# Reshaping a nanobody's interface with a Brevibacillus DUF960 protein

The target was a DUF960 domain-containing protein from Brevibacillus, possibly a single domain of it. The binding site spanned helical, strand and loop regions, mixing charged and hydrophobic side chains.

Target sequence: MVERKLFSSDRFVTRGVNEAVPFELQQMLWSILEKRQERGDQLDHLQIFELSAEWVDGEPLQKVLNRQEQPFHEEVFFVDHTENLAIGVTVWIIDSGTYSTALLPEEY

The binder was a nanobody (VHH) of 114 residues, numbered here sequentially along the chain.

Starting nanobody: QVQLVESGGGLVQAEGSLRLSCLVSGDISILYILGWYRQAPGKQREFVARISSGGRTRYADSVRGRFTISKDNSKKTLYLQMGSLQPEDTAVYYCRLRQGNSYWGQGTQVTVSS

In silico complex, binder last:
């Protein structure tokens, strides 16, 4: 039996995530999971993204901390689109089998 | 881990041009920032230019219009094309990668004679 790849089904985004996270950045969160899958990572069905900024060369840059518990994994990404910073926001992406949802923790 | 090796430095006349290269080896994140920094004798290390994984660039005001940062993903190489060089551009140039940890190369000397 062929194992199903996580996060490959229909994708949903809550109103809360749409309001808190710019669309381009939302797409990059999904892209992180796609690329991790392509490089052979074992993905947890719950992916946590902590969105913040780091000052680099006198400018704030979008920082994305992606983490999961099983297996433990934690990885930092930098996105250079200063017009669209999301700071102090946590996004969960949960794979439910036939669909995946990006949501704020308080929406769970 | 990641290693960065700069090359292409040397002695060049004022108003001349030089291209620096930085070979990146090891595990590179899908989203990262590569940059060039420089340190002249008696001065603090300063930012020169950066390029994101998606190709967006930024330059220090002192080099804007004269230097061009670029990358070749297939060769895992970062470039700095330096034009209209002046003696004040004399420095050790460093390559830097940010992808969680910050990695630095060992530097390459650029000397611009008048």
């Amino acid at each position: 039996m062929v194992e199903r790849k996580l996060f490959s089904s229909d994708r949903f985004v809550t109103r809360g995530v749409n309001e808190a996270v710019p669309f381009e950045l939302q797409q990059m969160l999904w892209s992180i999971l796609e690329k991790r899958q392509e490089r052979g990572d074992q993905l947890d069905h719950l992916q946590i993204f902590e969105l913040s900024a780091e000052w680099v060369d006198g400018e704030p840059l979008q920082k994305v901390l992606n983490r999961q518990e099983q297996p433990f994994h934690e990885e930092v990404f930098f996105v250079d689109h200063t017009e669209n910073l999301a700071i102090g926001v946590t996004v969960w992406i949960i794979d439910s089998g036939t669909y995946s949802t990006a949501l704020l923790p308080e929406e769970y | 881990q990641v290693q960065l090796v700069e090359s292409g430095g040397g002695l060049v006349q004022a108003e001349g041009s030089l291209r620096l290269s930085c070979l990146v080896s090891g595990d590179i994140s899908i989203l990262y920032i590569l940059g060039w920094y420089r340190q002249a004798p008696g001065k603090q290390r300063e930012f020169v230019a950066r390029i994101s994984s998606g190709g967006r660039t930024r330059y220090a005001d002192s080099v804007r219009g004269r230097f061009t940062i670029s990358k070749d993903n297939s060769k895992k190489t970062l470039y700095l094309q330096m034009g209209s060089l002046q003696p004040e551009d004399t420095a050790v140039y460093y390559c830097r990668l940010r992808q969680g940890n910050s990695y630095w190369g060992q530097g390459t000397q650029v000397t611009v004679s008048s």

Nothing was measured: every structure was predicted, and every effect on binding was a computational judgement of the modelled interface. In each round, a script made substitutions in the best nanobody so far, called the incumbent, and the two were compared.

## CDR2 and its neighbouring loops

In round 1, Ser52→Asp + Arg58→Tyr scored far below the starting design. In CDR2, Ser52 had rested against the target's Asp80, while Arg58 had formed a salt bridge with the target's Glu59 and a hydrogen bond to its Asp57 backbone. The variant could not be placed reliably. Adding a negative charge and removing a positive one probably suited this acidic patch poorly.

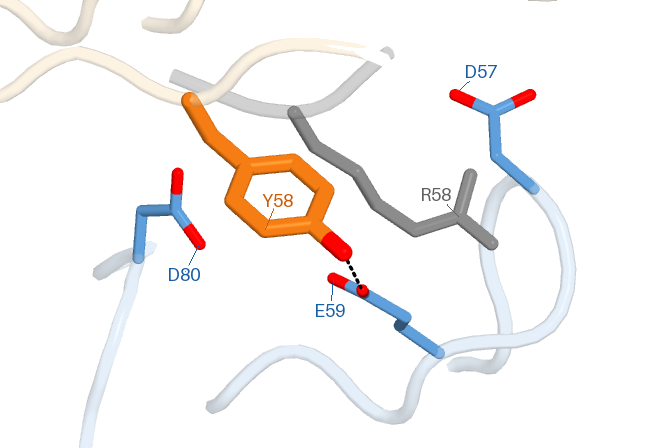
Arg58→Tyr beside the target's Asp57, Glu59 and Asp80, with the old side chain gray, the new one orange and target residues blue. The close-ups each come from a single predicted structure, whose polar contacts are dashed; a bond that most other predictions lack is treated as absent in the text.

Round 2, Ile28→Leu + Arg56→Asn, left predicted binding about level, and the incumbent stayed. Position 28 in CDR1 made no lasting contact with either side chain. In CDR2, Arg56 had lain against the target's Asp80 and His81, and Asn kept only His81. The binder's Ile30 also gained contact with the target's Arg36. Arg56 thus appeared replaceable in this setting.

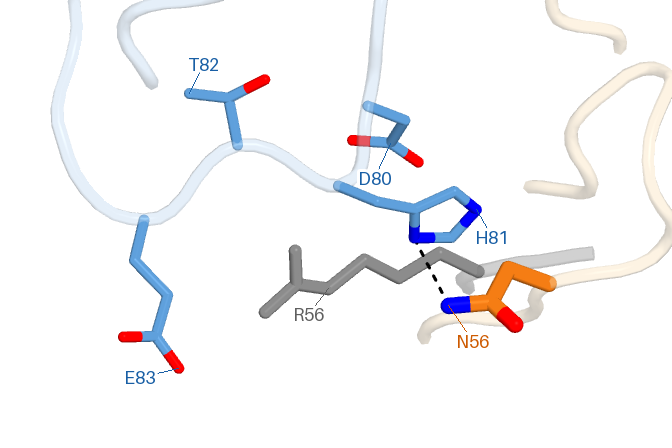
Arg56→Asn near the target's Asp80, His81, Thr82 and Glu83.

With Arg50→His + Gly100→Ile in round 3, the modelled interface deteriorated sharply. Arg50 in CDR2 had formed salt bridges with the target's Asp57, Glu59 and Asp80 and a hydrogen bond to its Val56 backbone. Gly100 in CDR3 had only grazed the target's Val76 and Phe78. No dependable pose emerged. Histidine, shorter and mostly uncharged, was an unlikely stand-in for an arginine among carboxylates, though Ile100 may also have contributed.

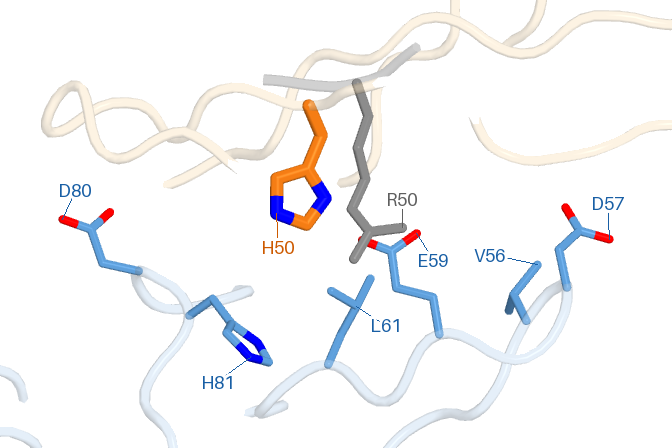
Arg50→His among the target's Val56, Asp57, Glu59 and Asp80.

Round 4's Leu31→Glu + Arg56→Pro was expected to hurt binding. Leu31 in CDR1 had nestled against the target's Ile32 and Phe77, a hydrophobic surface that would offer a carboxylate little compensation for shedding water. Proline gave up Arg56's contacts and may have strained CDR2. The variant's placement was uncertain, and either substitution could have been responsible.

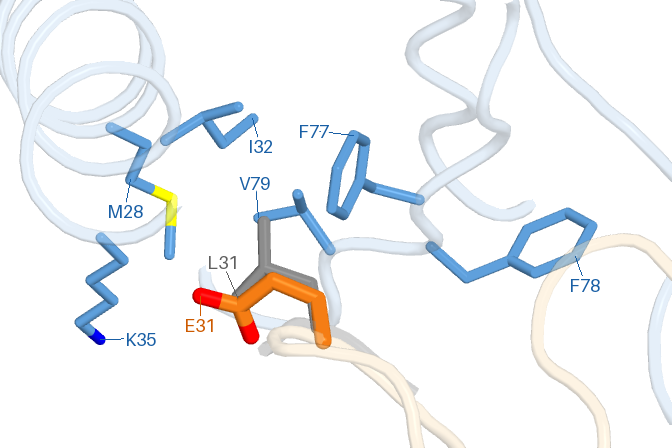
Leu31→Glu near the target's Met28, Ile32 and Phe77.

Round 5 tried Ser52→Pro + Arg58→Phe, which was predicted to impair binding severely. The model found no convincing arrangement for the complex. As in round 1, an aromatic ring could not reproduce Arg58's salt bridge to the target's Glu59. Ser52 was again replaced alongside it, however, so the two effects could not be separated.

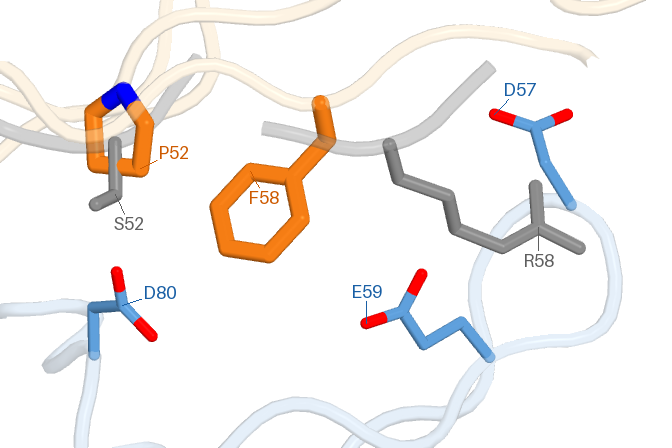
Ser52→Pro + Arg58→Phe beside the target's Asp57, Glu59 and Asp80.

## CDR3 and the target's strands

In round 6, Arg56→Asn + Gln99→Ile scored below the incumbent. Gln99 in CDR3 had merely brushed the target's Val76, and the variant had no trustworthy pose. Because Asn56 had been tolerated in round 2, suspicion fell on Ile99, but so faint an original contact did not explain the loss.

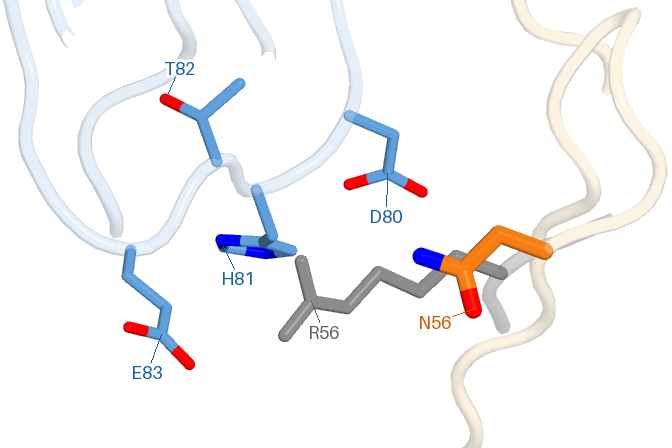
Arg56→Asn alongside the target's Asp80, His81 and Thr82.

Arg50→His + Arg98→His, in round 7, was expected to hurt binding. Arg98 in CDR3 had formed a salt bridge with the target's Glu54 and leaned on its Phe78. The pair removed that charge along with the one Arg50 had offered the acidic patch, which may be why the nanobody could not be positioned with confidence.

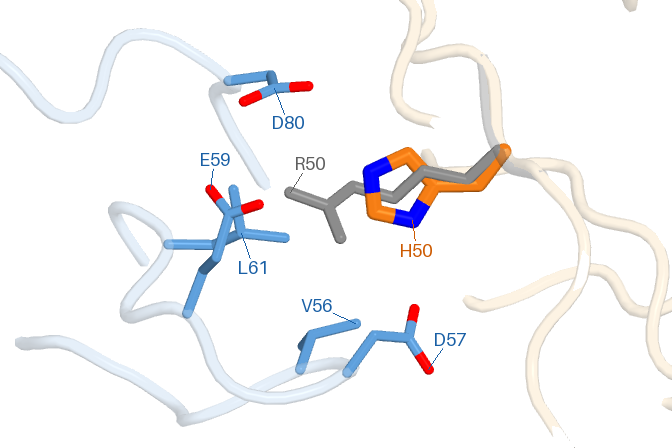
Arg50→His, with the variant overlaid on the incumbent's pose, near the target's Asp57, Glu59 and Asp80.

With Arg58→Lys + Arg98→Met in round 8, the modelled interface improved, and this variant became the incumbent. Lys58 kept the salt bridge to the target's Glu59 but lost the hydrogen bond to its Asp57 backbone. Met98 gave up the salt bridge to the target's Glu54, kept its Phe78 and added its Val56. The binder's Ile30 also reached the target's Arg36 and Arg39. A flexible, nonpolar methionine plausibly suited the Val56 and Phe78 surface, although neither substitution was tested alone.

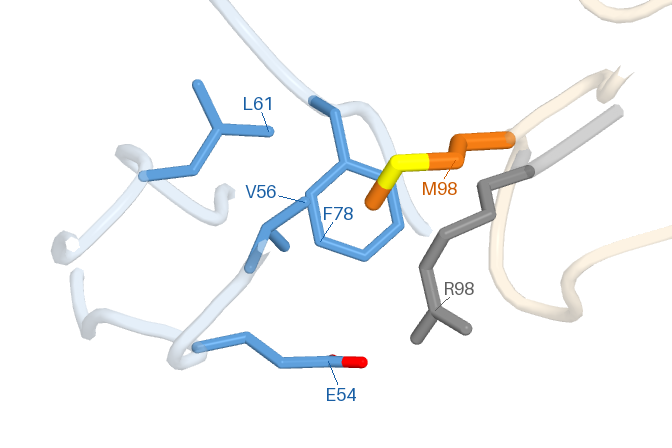
Arg98→Met among the target's Glu54, Val56, Leu61 and Phe78.

Round 9, Met98→Arg + Gly100→Ala, scored far below the new incumbent. Arg98 regained the target's Glu54 and lost its Val56, while Ala100 skimmed the target's Val76 and no longer reached Phe78. Those small shifts hardly accounted for so large a drop. Glycine may have permitted a CDR3 backbone shape that other residues disfavor.

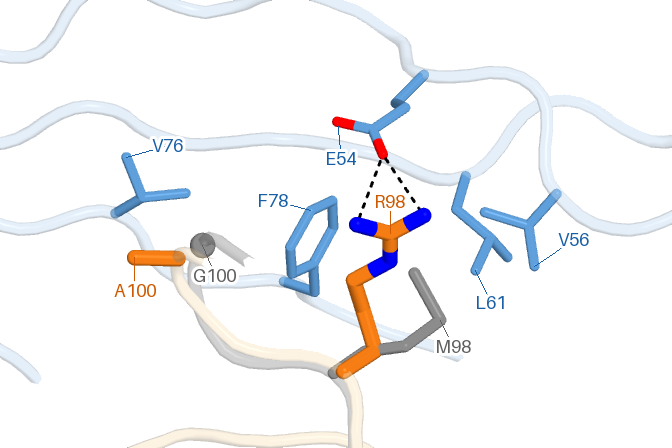
Met98→Arg + Gly100→Ala near the target's Glu54, Val56, Val76 and Phe78.

## CDR1 and the helical face

Round 10's Ser29→Arg + Lys58→Asn was predicted to impair binding. In CDR1, Ser29 had hydrogen-bonded to the target's Glu75. Arg29 formed a salt bridge there, lay against the target's Phe77 and hydrogen-bonded to its Val76 backbone. But the short, neutral Asn58 lost the salt bridge to the target's Glu59, and the binder's Ile30 traded the target's Arg36 and Arg39 for its Ile32. These losses apparently outweighed the new contacts.

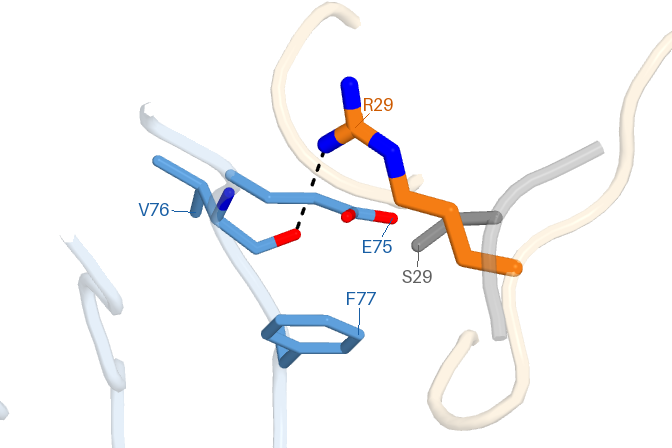
Ser29→Arg beside the target's Glu75, Val76 and Phe77.

In round 11, Ile30→Phe + Tyr32→Trp was expected to help binding, and both CDR1 substitutions were carried forward. Ile30 had touched the target's Lys35, Arg36, Arg39 and Phe77; Phe30 exchanged Arg39 for Ile32 and kept the rest. Its ring may have better covered these hydrophobic residues and the aliphatic stems of the basic ones. Tyr32 had grazed the target's Phe78, whereas Trp32 made no persistent contact, so any benefit from it was probably indirect.

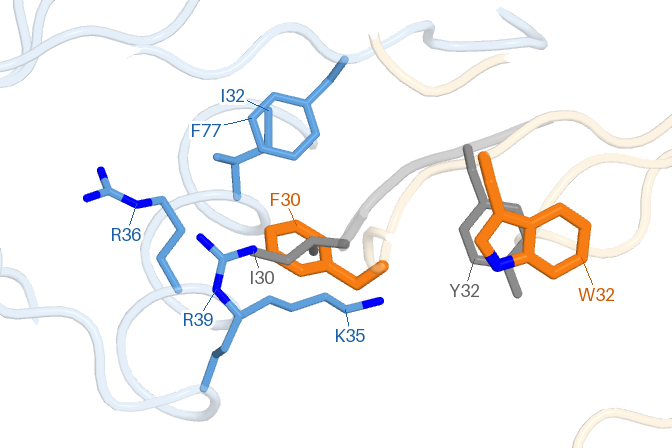
Ile30→Phe + Tyr32→Trp near the target's Ile32, Lys35, Arg36 and Phe77.

## The acidic patch and its flanks

With Arg50→Val + Arg56→Gln in round 12, the modelled interface deteriorated greatly. In this incumbent, Arg50 still bridged to the target's Asp57, Glu59 and Asp80, while Arg56 touched only its His81. The variant had no reliable pose. Valine offered those carboxylates neither charge nor hydrogen bonds, making it the likelier cause.

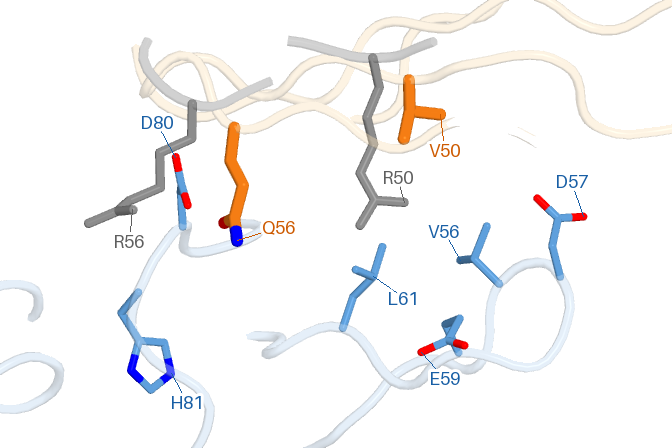
Arg50→Val + Arg56→Gln near the target's Asp57, Glu59, Asp80 and His81.

Round 13, Ser29→Asn + Ile33→Arg, scored below the incumbent. Ser29 by then only brushed the target's Glu75 and Phe77; Asn29 settled against Phe77 and hydrogen-bonded to the target's Val76 backbone. Ile33 in CDR1 had touched the target's Leu61 and Asp80, and Arg33 kept Leu61 while forming a salt bridge with Asp80. The contacts looked richer and did not explain the result. Burying a charge beside a leucine may have been costly.

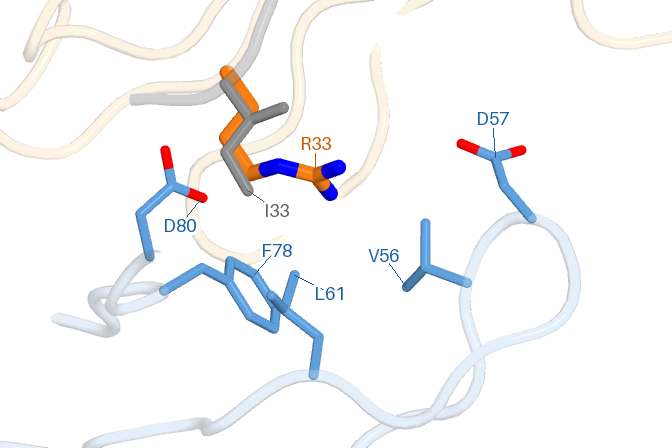
Ile33→Arg among the target's Val56, Leu61, Phe78 and Asp80.

Lys58→Ser + Gly100→Asn was expected to hurt in round 14. Ser58 scarcely reached the target's Glu59, forfeiting the salt bridge as Asn58 had. Asn100 retained only a glancing contact with the target's Val76. The result fitted a need for a long, positive side chain at 58, a preference for glycine at 100, or both.

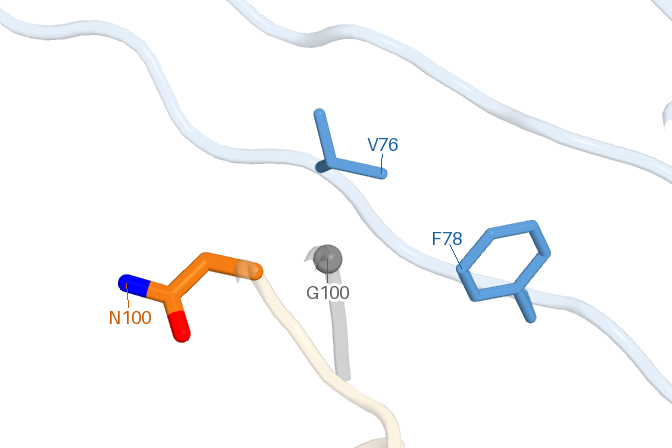
Gly100→Asn beside the target's Val76 and Phe78.

Round 15 brought Arg50→Asn + Gly100→Ile, and predicted binding fell steeply. The complex could not be modelled with confidence. Asparagine could donate hydrogen bonds, but lacked the reach and charge with which Arg50 had engaged the target's acidic patch. As in round 3, isoleucine in place of the flexible Gly100 may have added to the loss.

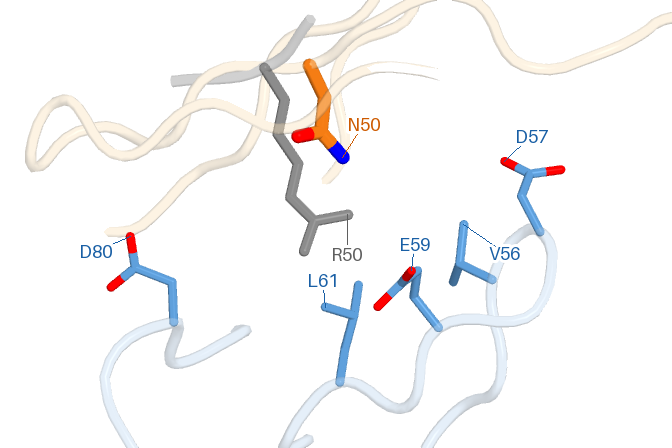
Arg50→Asn among the target's Val56, Asp57, Glu59 and Asp80.

## Around the target's Glu75 to Phe78

In round 16, Ser29→Arg + Lys58→Arg scored above the incumbent and replaced it. Arg29 again formed a salt bridge with the target's Glu75, lay along its Phe77 and hydrogen-bonded to its Val76 backbone. This time, position 58 kept its salt bridge to the target's Glu59. The binder's Phe30 gained the target's Ser31 but left its Arg36 and Phe77, and the binder's Leu31 lost the target's Met28. The contrast with round 10 suggested that Arg29 paid off when 58 stayed positive, though positions 30 and 32 had also changed in between.

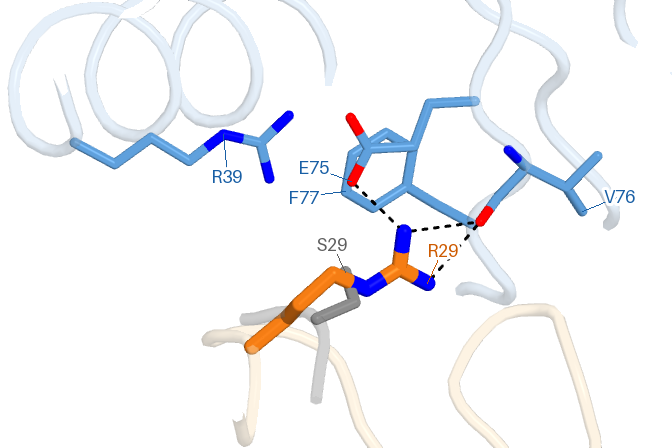
Ser29→Arg with the target's Arg39, Glu75, Val76 and Phe77.

Round 17's Arg29→Ser + Gly100→Ala was predicted to impair binding markedly. Ser29 kept contact with the target's Phe77 but lost the salt bridge and backbone hydrogen bond, while Phe30 and Leu31 returned to their earlier contacts. Ala100 pressed against the target's Val76, which glycine had only grazed. Losing Arg29 probably mattered, but the size of the drop echoed round 9 and cast further suspicion on alanine.

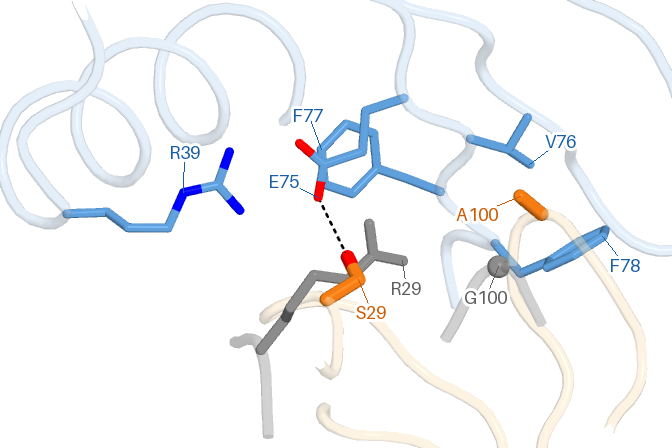
Arg29→Ser + Gly100→Ala near the target's Glu75, Val76, Phe77 and Phe78.

## What the target wants from a binder

The best design came from round 16. It scored far above the start and had a confidently predicted interface. It carried Ser29→Arg + Ile30→Phe + Tyr32→Trp + Arg98→Met, with position 58 back at arginine.

Final nanobody: QVQLVESGGGLVQAEGSLRLSCLVSGDIRFLWILGWYRQAPGKQREFVARISSGGRTRYADSVRGRFTISKDNSKKTLYLQMGSLQPEDTAVYYCRLMQGNSYWGQGTQVTVSS

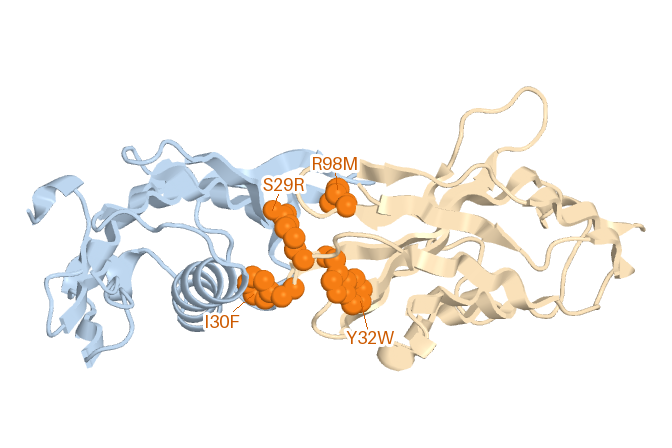
The whole final complex, with the target pale blue, the nanobody pale orange and side chains that differ from the start as orange spheres.

The predictions favored long, positive side chains facing the target's carboxylates: Arg50 toward Asp57 and Glu59, arginine or lysine at 58 toward Glu59, and Arg29 toward Glu75. The binder's framework residues Tyr37 and Phe47, never varied, also met the target's Asp57, and its Ser52 hydrogen-bonded to the target's Asp80. The binder's Arg56 reached the target's Glu24 in the final model, but had earlier seemed replaceable.

Elsewhere the predictions favored hydrophobic side chains: Phe30 against the target's helical Ser31, Ile32 and Lys35, Leu31 against its Ile32 and Phe77, Ile33 against its Leu61, and Met98 against its Val56 and Phe78.

They disfavored replacing the binder's Arg50 or Gly100, removing the charge at 58, and introducing charge at 31 or 33. Because substitutions always came in pairs, these preferences remained inferences, best supported where they recurred with different partners, as at 50, 58 and 100.